# A minibinder against a DUF7673 domain, edit by edit

The binder covered a surface built from two stretches of its target, a DUF7673 domain-containing protein from Pseudomonadota. One was the leucine-rich N-terminal loop and the helix after it. The other, further along the chain, mixed aromatic and acidic side chains around a glycine.

Target sequence: MLYTLGDLDALHRLLKIAQNRSGQSRRVANFLLAWWNASRDGGFDLTDLWNVDTEIAEDMVTVFRMVSTCRYYPDHFGLGEDFEGLVTQWRSARRKTRRA

Starting binder, 73 residues: SFEPSAEAVAELKESVAEIKRRFPGVPERYRKFMEALIKIIEEAVASGNFDVAAMREWAEDALSILDQLEAQQ

Folding the sequences together gives this model.
């Protein structure tokens, strides 16, 4: 079995958080968008696991494990439009963030 | 690999019919996922141009989710 309802629930919780506008919402969005298209939308700094609520970090671990075994993109789960919404919300300022 | 046999198309159509028969029992919170899976498979079938192995996996995953939902209901 590649994924469970628990995995889907964790993904849904993360997506809902990423759609808010808090500092941890940004870190969750970075995590999800690294899965969606890291080349276009940027990667995820693993130490940001220290900078979200414990329950959010646990959901990130759950989804990370799911991604490692499923080998599917979010559109398999019907979330393609939702993830492009995250791109609009967090990346539409055309990379105003510092570049390393 | 994008021109499936008639047998592969028929197999996939039967999977979609089974998913649709069981869809009314899907709890509201999971309906978006199930609708998306149905739509993807139906669009592949309608195009007549899809990766058979990939679509078979998608259909199997949809049926597995239905089994999990029914076991938890």
């Amino acid at each position: 079995m590649l994924y469970t309802l628990g995995d889907l629930d964790a993904l849904h919780r993360l997506l809902k958080i990423a759609q808010n506008r808090s500092g941890q919402s940004r870190r969750v969005a970075n995590f999800l968008l690294a899965w969606w298209n890291a080349s276009r939308d940027g990667g995820f700094d693993l130490t940001d696991l220290w900078n979200v609520d414990t329950e959010i970090a646990e959901d990130m671990v759950t989804v990370f494990r799911m991604v490692s075994t499923c080998r599917y993109y979010p559109d398999h789960f019907g979330l393609g439009e939702d993830f492009e919404g995250l791109v609009t919300q967090w990346r539409s300022a055309r990379r105003k963030t510092r570049r390393a | 690999s994008f021109e499936p046999s008639a047998e592969a198309v028929a197999e996939l159509k039967e999977s979609v019919a089974e998913i649709k028969r069981r869809f009314p029992g899907v709890p509201e919170r999971y309906r978006k996922f199930m609708e998306a899976l149905i739509k993807i498979i139906e669009e592949a079938v309608a195009s007549g141009n899809f990766d058979v192995a990939a679509m078979r996996e998608w259909a199997e995953d949809a049926l597995s989710i239905l089994d999990q939902l029914e076991a938890q209901q």

The binder's second and third helices faced this surface, which ran from target Met1 to His12 and from Tyr72 to Asp82. Each step edited the best design so far, called the reference, and was compared with it. All structures and binding changes were computed predictions, not laboratory measurements.

## Around target Leu5, Asp9 and His76

The first step combined Y30R and W58N. Binder Tyr30 had rested against target Leu5 and Asp9, hydrogen bonding to the latter, while binder Trp58 lay on target His76. Predicted affinity worsened, and the reference stood. The variant could not be placed reliably on the target, so its contacts were unknown, and neither edit could be blamed alone.

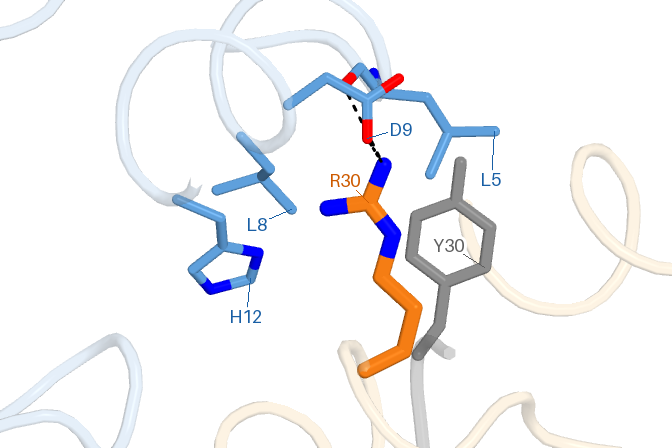
Y30R beside target Leu5, Leu8, Asp9 and His12, with the old side chain gray, the new one orange and target residues blue. These views use one predicted model apiece and draw its polar contacts as dashes; the description keeps to bonds found in a majority of the models.

Q68V replaced a binder glutamine that touched target Leu5 and hydrogen bonded to its backbone. With this edit, the modeled complex seemed just as tightly bound, and glutamine stayed. Valine only grazed Leu5, but contacts appeared elsewhere, including binder Tyr30 with target His12, and may have offset the lost bond.

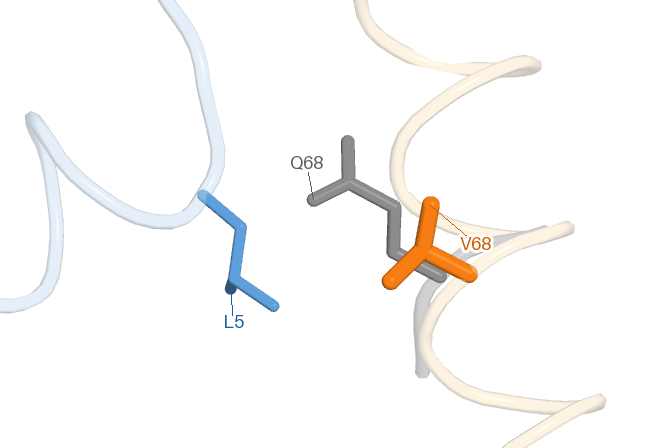
Q68V near target Leu5, with the old binder laid onto the new pose.

K32R and W58S came together. Binder Lys32 had formed a salt bridge with target Asp82, and binder Trp58 had covered target His76. The variant was predicted to bind about as well as before and was not kept. Arginine preserved the bridge, while serine hardly reached His76, suggesting that the large indole ring was dispensable.

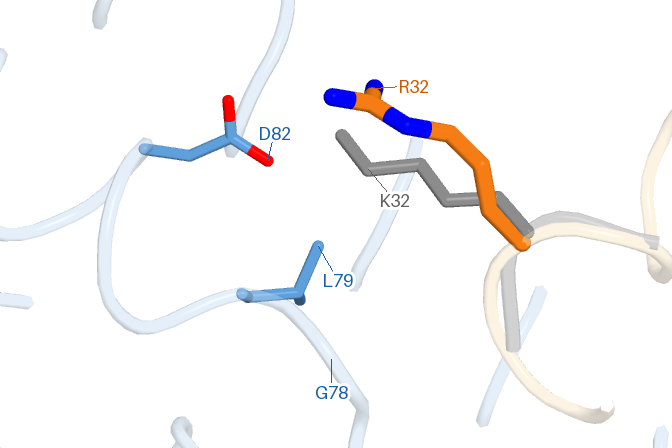
K32R beside target Gly78, Leu79 and Asp82.

Q68I again removed the glutamine bonded to the backbone of target Leu5. When it was modeled, the complex was essentially unaffected, and the reference remained. Isoleucine, like valine, just brushed Leu5. The two results suggested that this hydrogen bond was not essential and that a branched hydrocarbon offered no advantage.

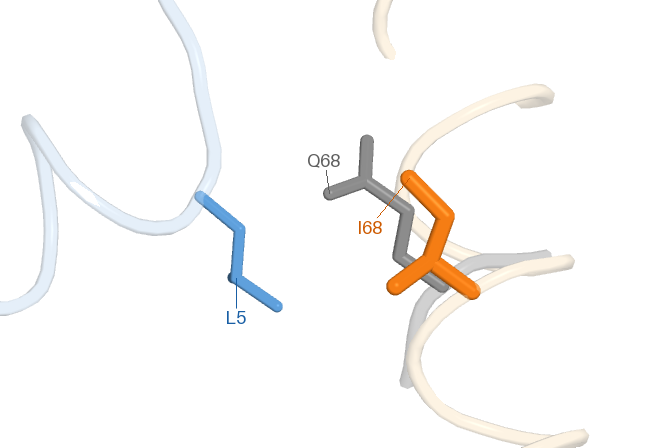
Q68I near target Leu5, with the old binder superimposed on the new pose.

A36Y enlarged a binder alanine that had scarcely touched target Gly78. Applied to the reference, it was binding-neutral in the prediction and was left behind. The ring lay across target Asp75, His76 and Gly78, a reminder that covering more surface need not improve a design.

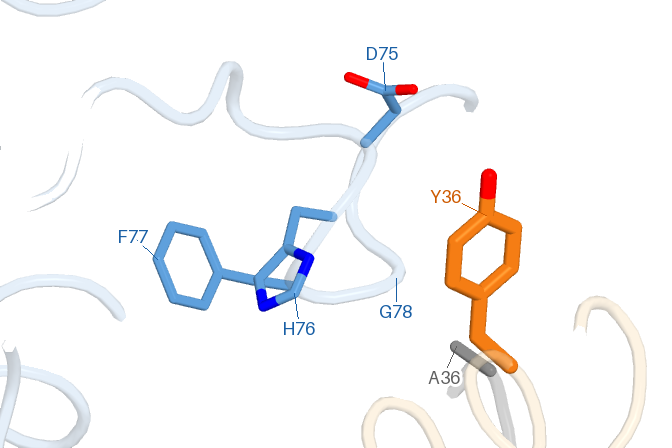
A36Y beside target Asp75, His76, Phe77 and Gly78.

Y30F removed only the hydroxyl from binder Tyr30, which sat on target Leu5 and hydrogen bonded to Asp9. Computed affinity fell, so tyrosine stayed. No dependable arrangement of the complex emerged, but phenylalanine cannot donate a hydrogen bond to a carboxylate, making the lost link to Asp9 the likely cause.

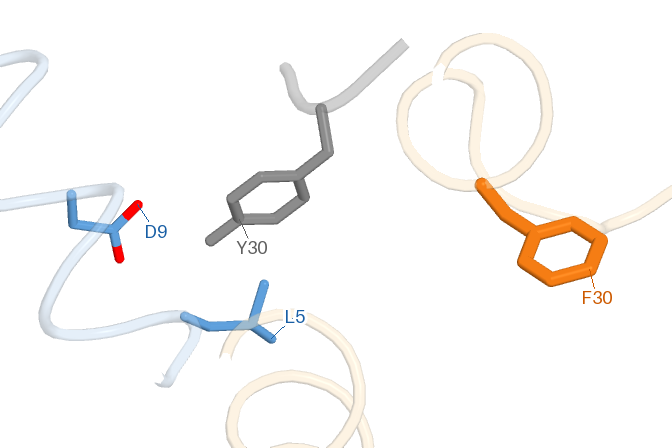
Y30F near target Leu5 and Asp9, with the variant laid onto the earlier design's pose.

## The target's N-terminal stretch and the surface beside it

E57Q and L69I both altered the binder's third helix, where Glu57 had grazed target Tyr72 and Leu69 had leaned on target Leu5. With the pair, the modeled complex seemed more tightly bound, and this became the reference. Binder Gln57 met target Leu2, Ile69 kept the Leu5 contact, and binder Ile65 gained target Thr4. Removing a charge near a leucine or reshaping the hydrophobic contact could have helped; the edits were never separated.

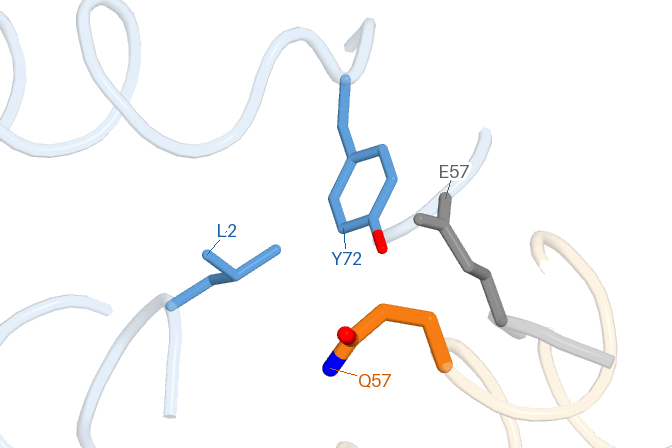
E57Q with target Leu2 and Tyr72.

A36Q lengthened the alanine that now lightly touched target Asp75, His76 and Gly78. The design ended up binding about as well as before in the prediction, and the reference was unchanged. Glutamine settled against Gly78 without forming a hydrogen bond, apparently too little to matter.

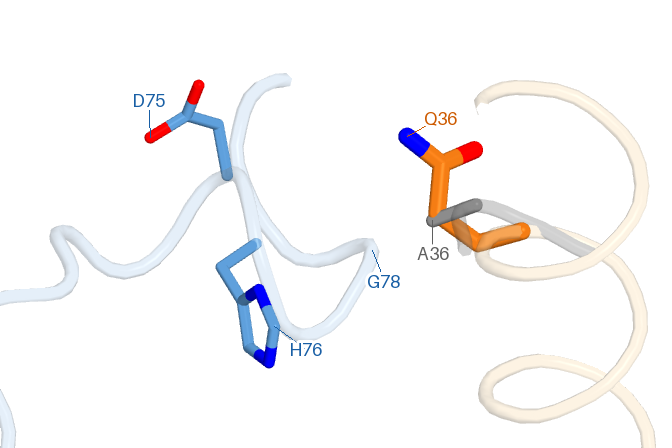
A36Q beside target Asp75, His76 and Gly78.

F33W expanded the ring of binder Phe33, which nestled among target Tyr3, Leu8 and Phe77. When it was modeled, stability was about the same, so phenylalanine remained. Tryptophan kept those neighbors and hydrogen bonded to Tyr3, but binder Ile65 lost its own Tyr3 contact, perhaps canceling the gain.

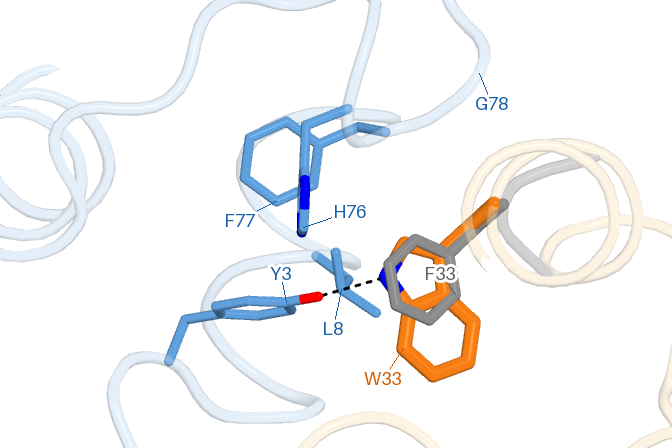
F33W among target Tyr3, Leu8, His76, Phe77 and Gly78.

Y30F was then paired with Q68R. Binder Tyr30 still touched target Leu5 and bonded to Asp9; binder Gln68 touched target Met1 and Leu5 and bonded to the Leu5 backbone. Applied to the reference, the pair strongly disfavored predicted binding and was dropped. The binder's placement was too uncertain to read contacts. Y30F had already hurt alone, though on an earlier reference, so arginine's share remained unknown.

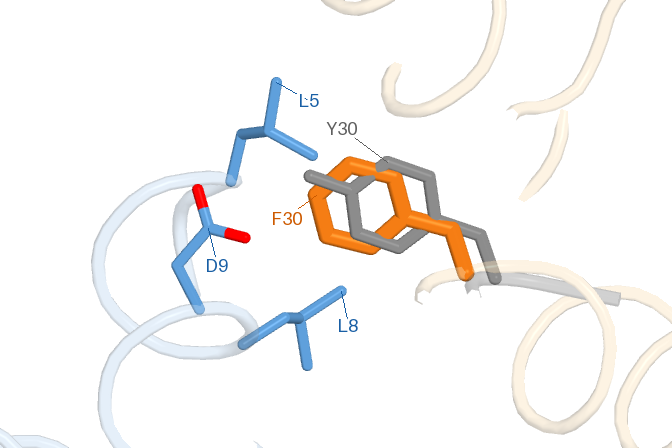
Y30F beside target Leu5, Leu8 and Asp9.

## The binder's first helix

A10K put a positive charge at binder Ala10, which had no consistent contact with the target. Predicted affinity was maintained, and the edit was not retained. Lysine found no lasting partner either, presumably because the position lay too far from the interface.

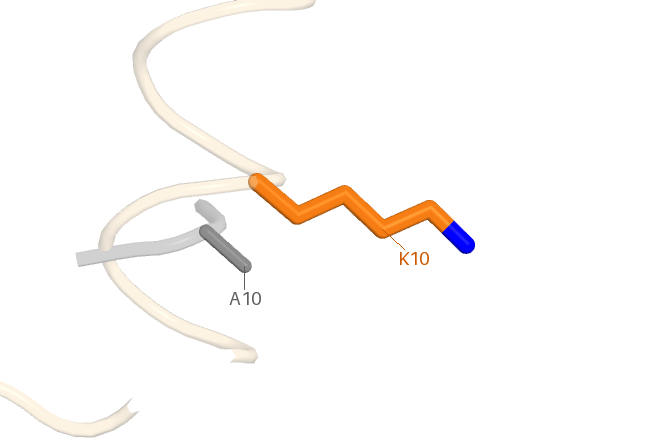
A10K, with no target residue close enough to be drawn.

## From target Tyr72 to Asp82

W58V shrank the binder tryptophan that now lay against target Tyr72 and His76. With this edit, the modeled complex seemed far more tightly bound, and it became the reference. Valine only skimmed both residues, and binder Ser64 and Ile65 lost contact with target Met1 and Leu8, respectively, so the contacts did not explain the gain. A compact nonpolar side chain may have let the helix sit more comfortably. Smallness alone seemed insufficient, since serine, alongside K32R, had brought no improvement.

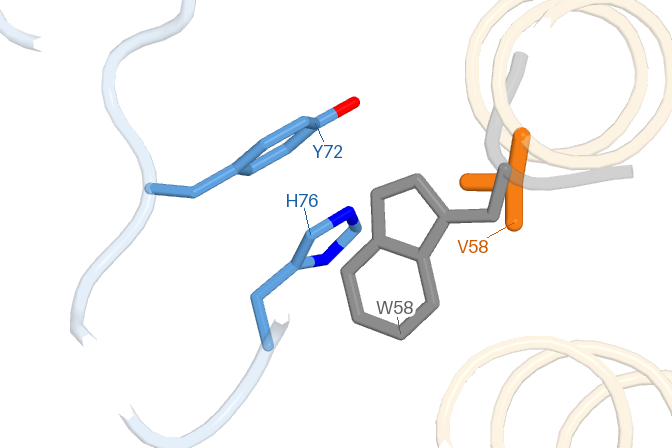
W58V beside target Tyr72 and His76.

K32R, this time alone, replaced the lysine paired with target Asp82. The binder was predicted to bind about as well as before, and lysine stayed. Arginine held the salt bridge and added a hydrogen bond to the backbone of target Gly78. Their shared positive charge appeared to matter more than that extra bond.

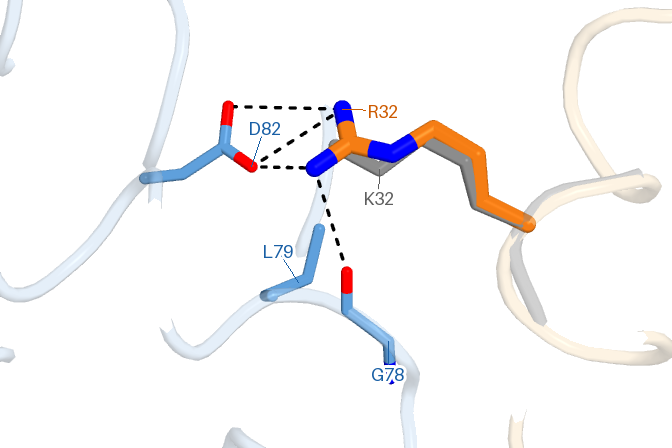
K32R with target Gly78, Leu79 and Asp82.

K32Y exchanged the same lysine, the partner of target Asp82, for an uncharged ring. When it was modeled, the complex was destabilized, and the edit was discarded. Tyrosine lay against target Phe77, Gly78 and Leu79, but this packing probably could not repay the loss of the salt bridge.

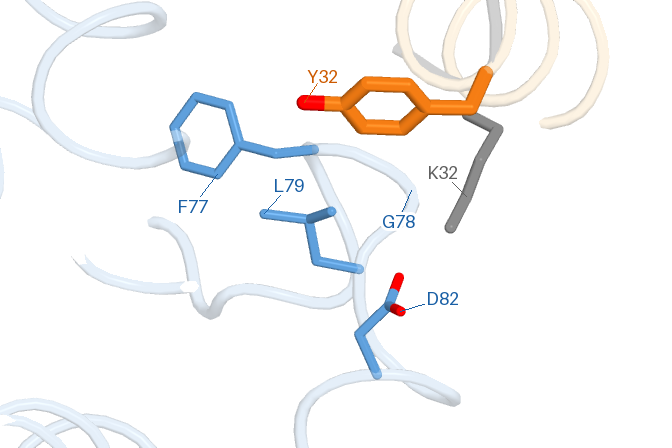
K32Y beside target Phe77, Gly78, Leu79 and Asp82.

A36Q returned in the design carrying Val58, where binder Ala36 made glancing contact with target Asp75 through Gly78. Applied to this reference, it favored predicted binding and was carried forward. Glutamine again rested on Gly78, but now also hydrogen bonded to the Asp75 backbone, while binder Asp61 gained packing with target Tyr72. Only W58V distinguished the two backgrounds, so it may have allowed the amide to reach its partner.

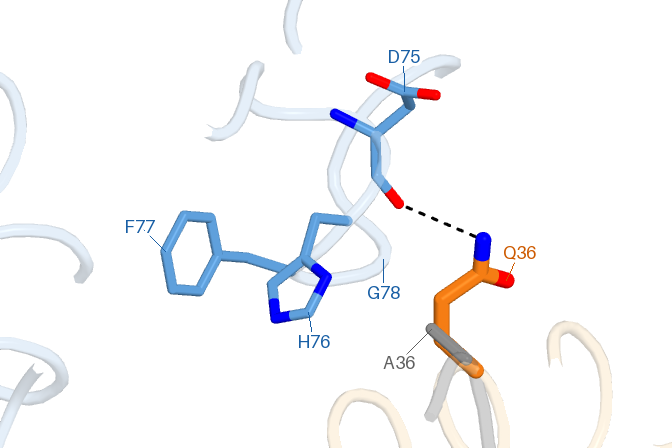
A36Q with target Asp75, His76, Phe77 and Gly78.

## Around target Phe77 and the neighboring backbone

F33M and Q72S were made together. Binder Phe33 had sat among target Tyr3, Leu8 and Phe77, while binder Gln72 only brushed target Leu5. Predicted affinity declined, and the reference held. Methionine kept Leu8 and Phe77 but lost Tyr3, and serine made no persistent contact. Losing the aromatic ring was a plausible cause, although the step did not isolate it.

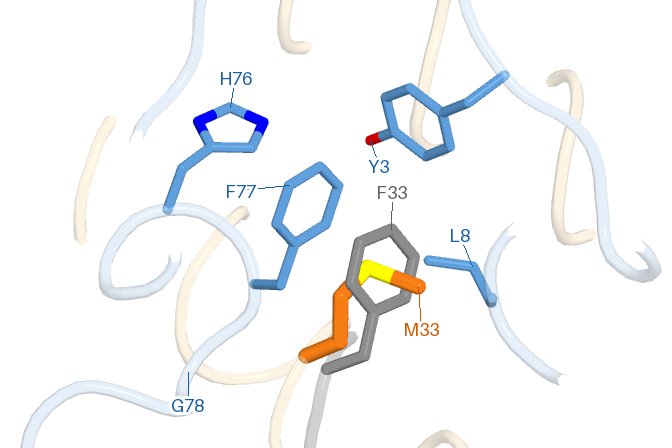
F33M among target Tyr3, Leu8, His76, Phe77 and Gly78.

Q36G removed the binder side chain that touched target Gly78 and bonded to the Asp75 backbone. With it, the modeled complex seemed far more loosely bound, so glutamine stayed. Glycine held no stable contact with the target. Because alanine had been tolerated with little contact, glycine's tendency to destabilize helices probably added to the cost.

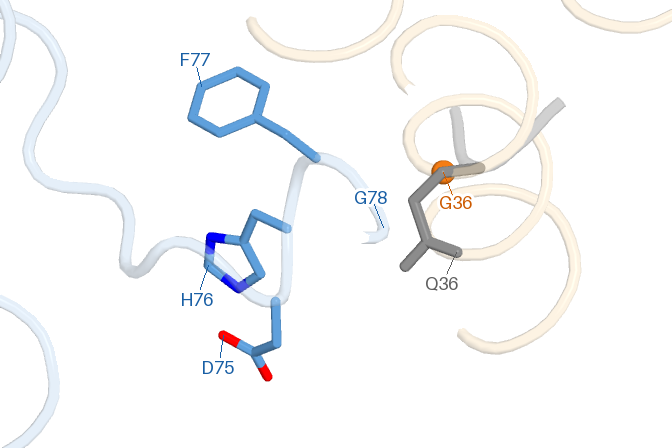
Q36G beside target Asp75, His76, Phe77 and Gly78.

L37Q substituted a polar amide for the binder leucine resting on target His76. The design ended up binding better in the prediction and became the reference. Gln37 hydrogen bonded to the His76 backbone, while binder Tyr30, Gln36 and Ile40 gained contact with target His12, Phe77 and His76, respectively. These gains apparently outweighed the links lost between binder Asp61 and target Tyr72, and between binder Gln68 and target Thr4.

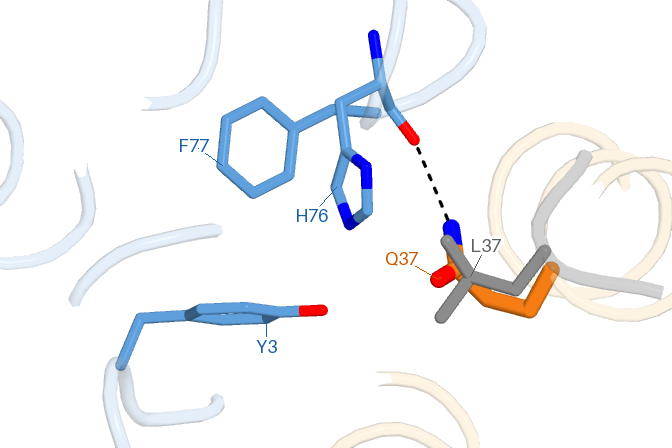
L37Q near target Tyr3, His76 and Phe77.

F33Y added a hydroxyl to the binder ring lying among target Tyr3, Leu8 and Phe77. When it was modeled, the complex was largely unaffected, and phenylalanine was retained. Like tryptophan, tyrosine preserved the packing and hydrogen bonded to Tyr3, suggesting that the ring already supplied what this site needed.

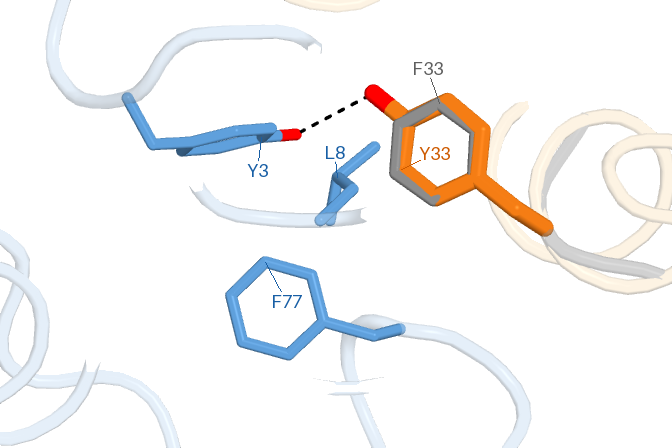
F33Y among target Tyr3, Leu8 and Phe77.

## The interface as a whole

The best design carried A36Q, L37Q, E57Q, W58V and L69I. It was predicted to bind far better than the start, and its interface was modeled with confidence.

Final binder: SFEPSAEAVAELKESVAEIKRRFPGVPERYRKFMEQQIKIIEEAVASGNFDVAAMRQVAEDALSILDQIEAQQ

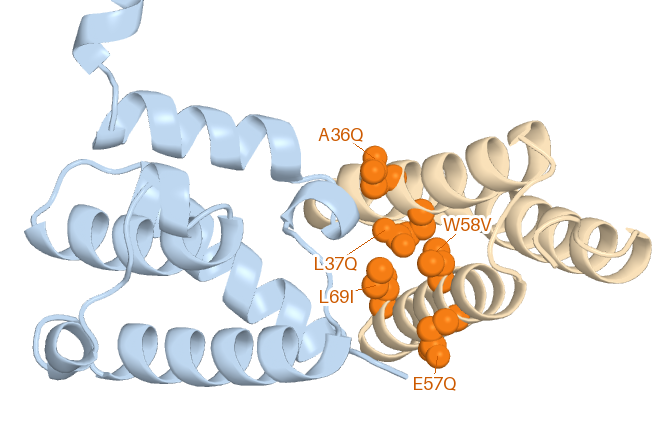
The final complex, with the target pale blue, the binder pale orange and side chains that differ from the start as orange spheres.

On the binder's second helix, the predictions favored tyrosine at 30 to hydrogen bond with target Asp9, a positive charge at 32 for target Asp82, and an aromatic ring at 33 against target Tyr3, Leu8 and Phe77. They also favored glutamines at 36 and 37, whose amides reached the target backbone at Asp75 and His76, although Gln36 helped only once Val58 was present.

On the third helix, they favored compact valine over tryptophan at 58, facing target His76, and Gln57 with Ile69 as a pair, against target Leu2 and Leu5. Binder Asp61 and Ile65 lined the target's N-terminal stretch but were never varied, while position 68 tolerated valine or isoleucine.

The changes to avoid, by these predictions, were removing the hydroxyl at binder position 30, trading the charge at 32 for a ring, placing glycine at 36 and, less certainly, giving up the aromatic ring at 33.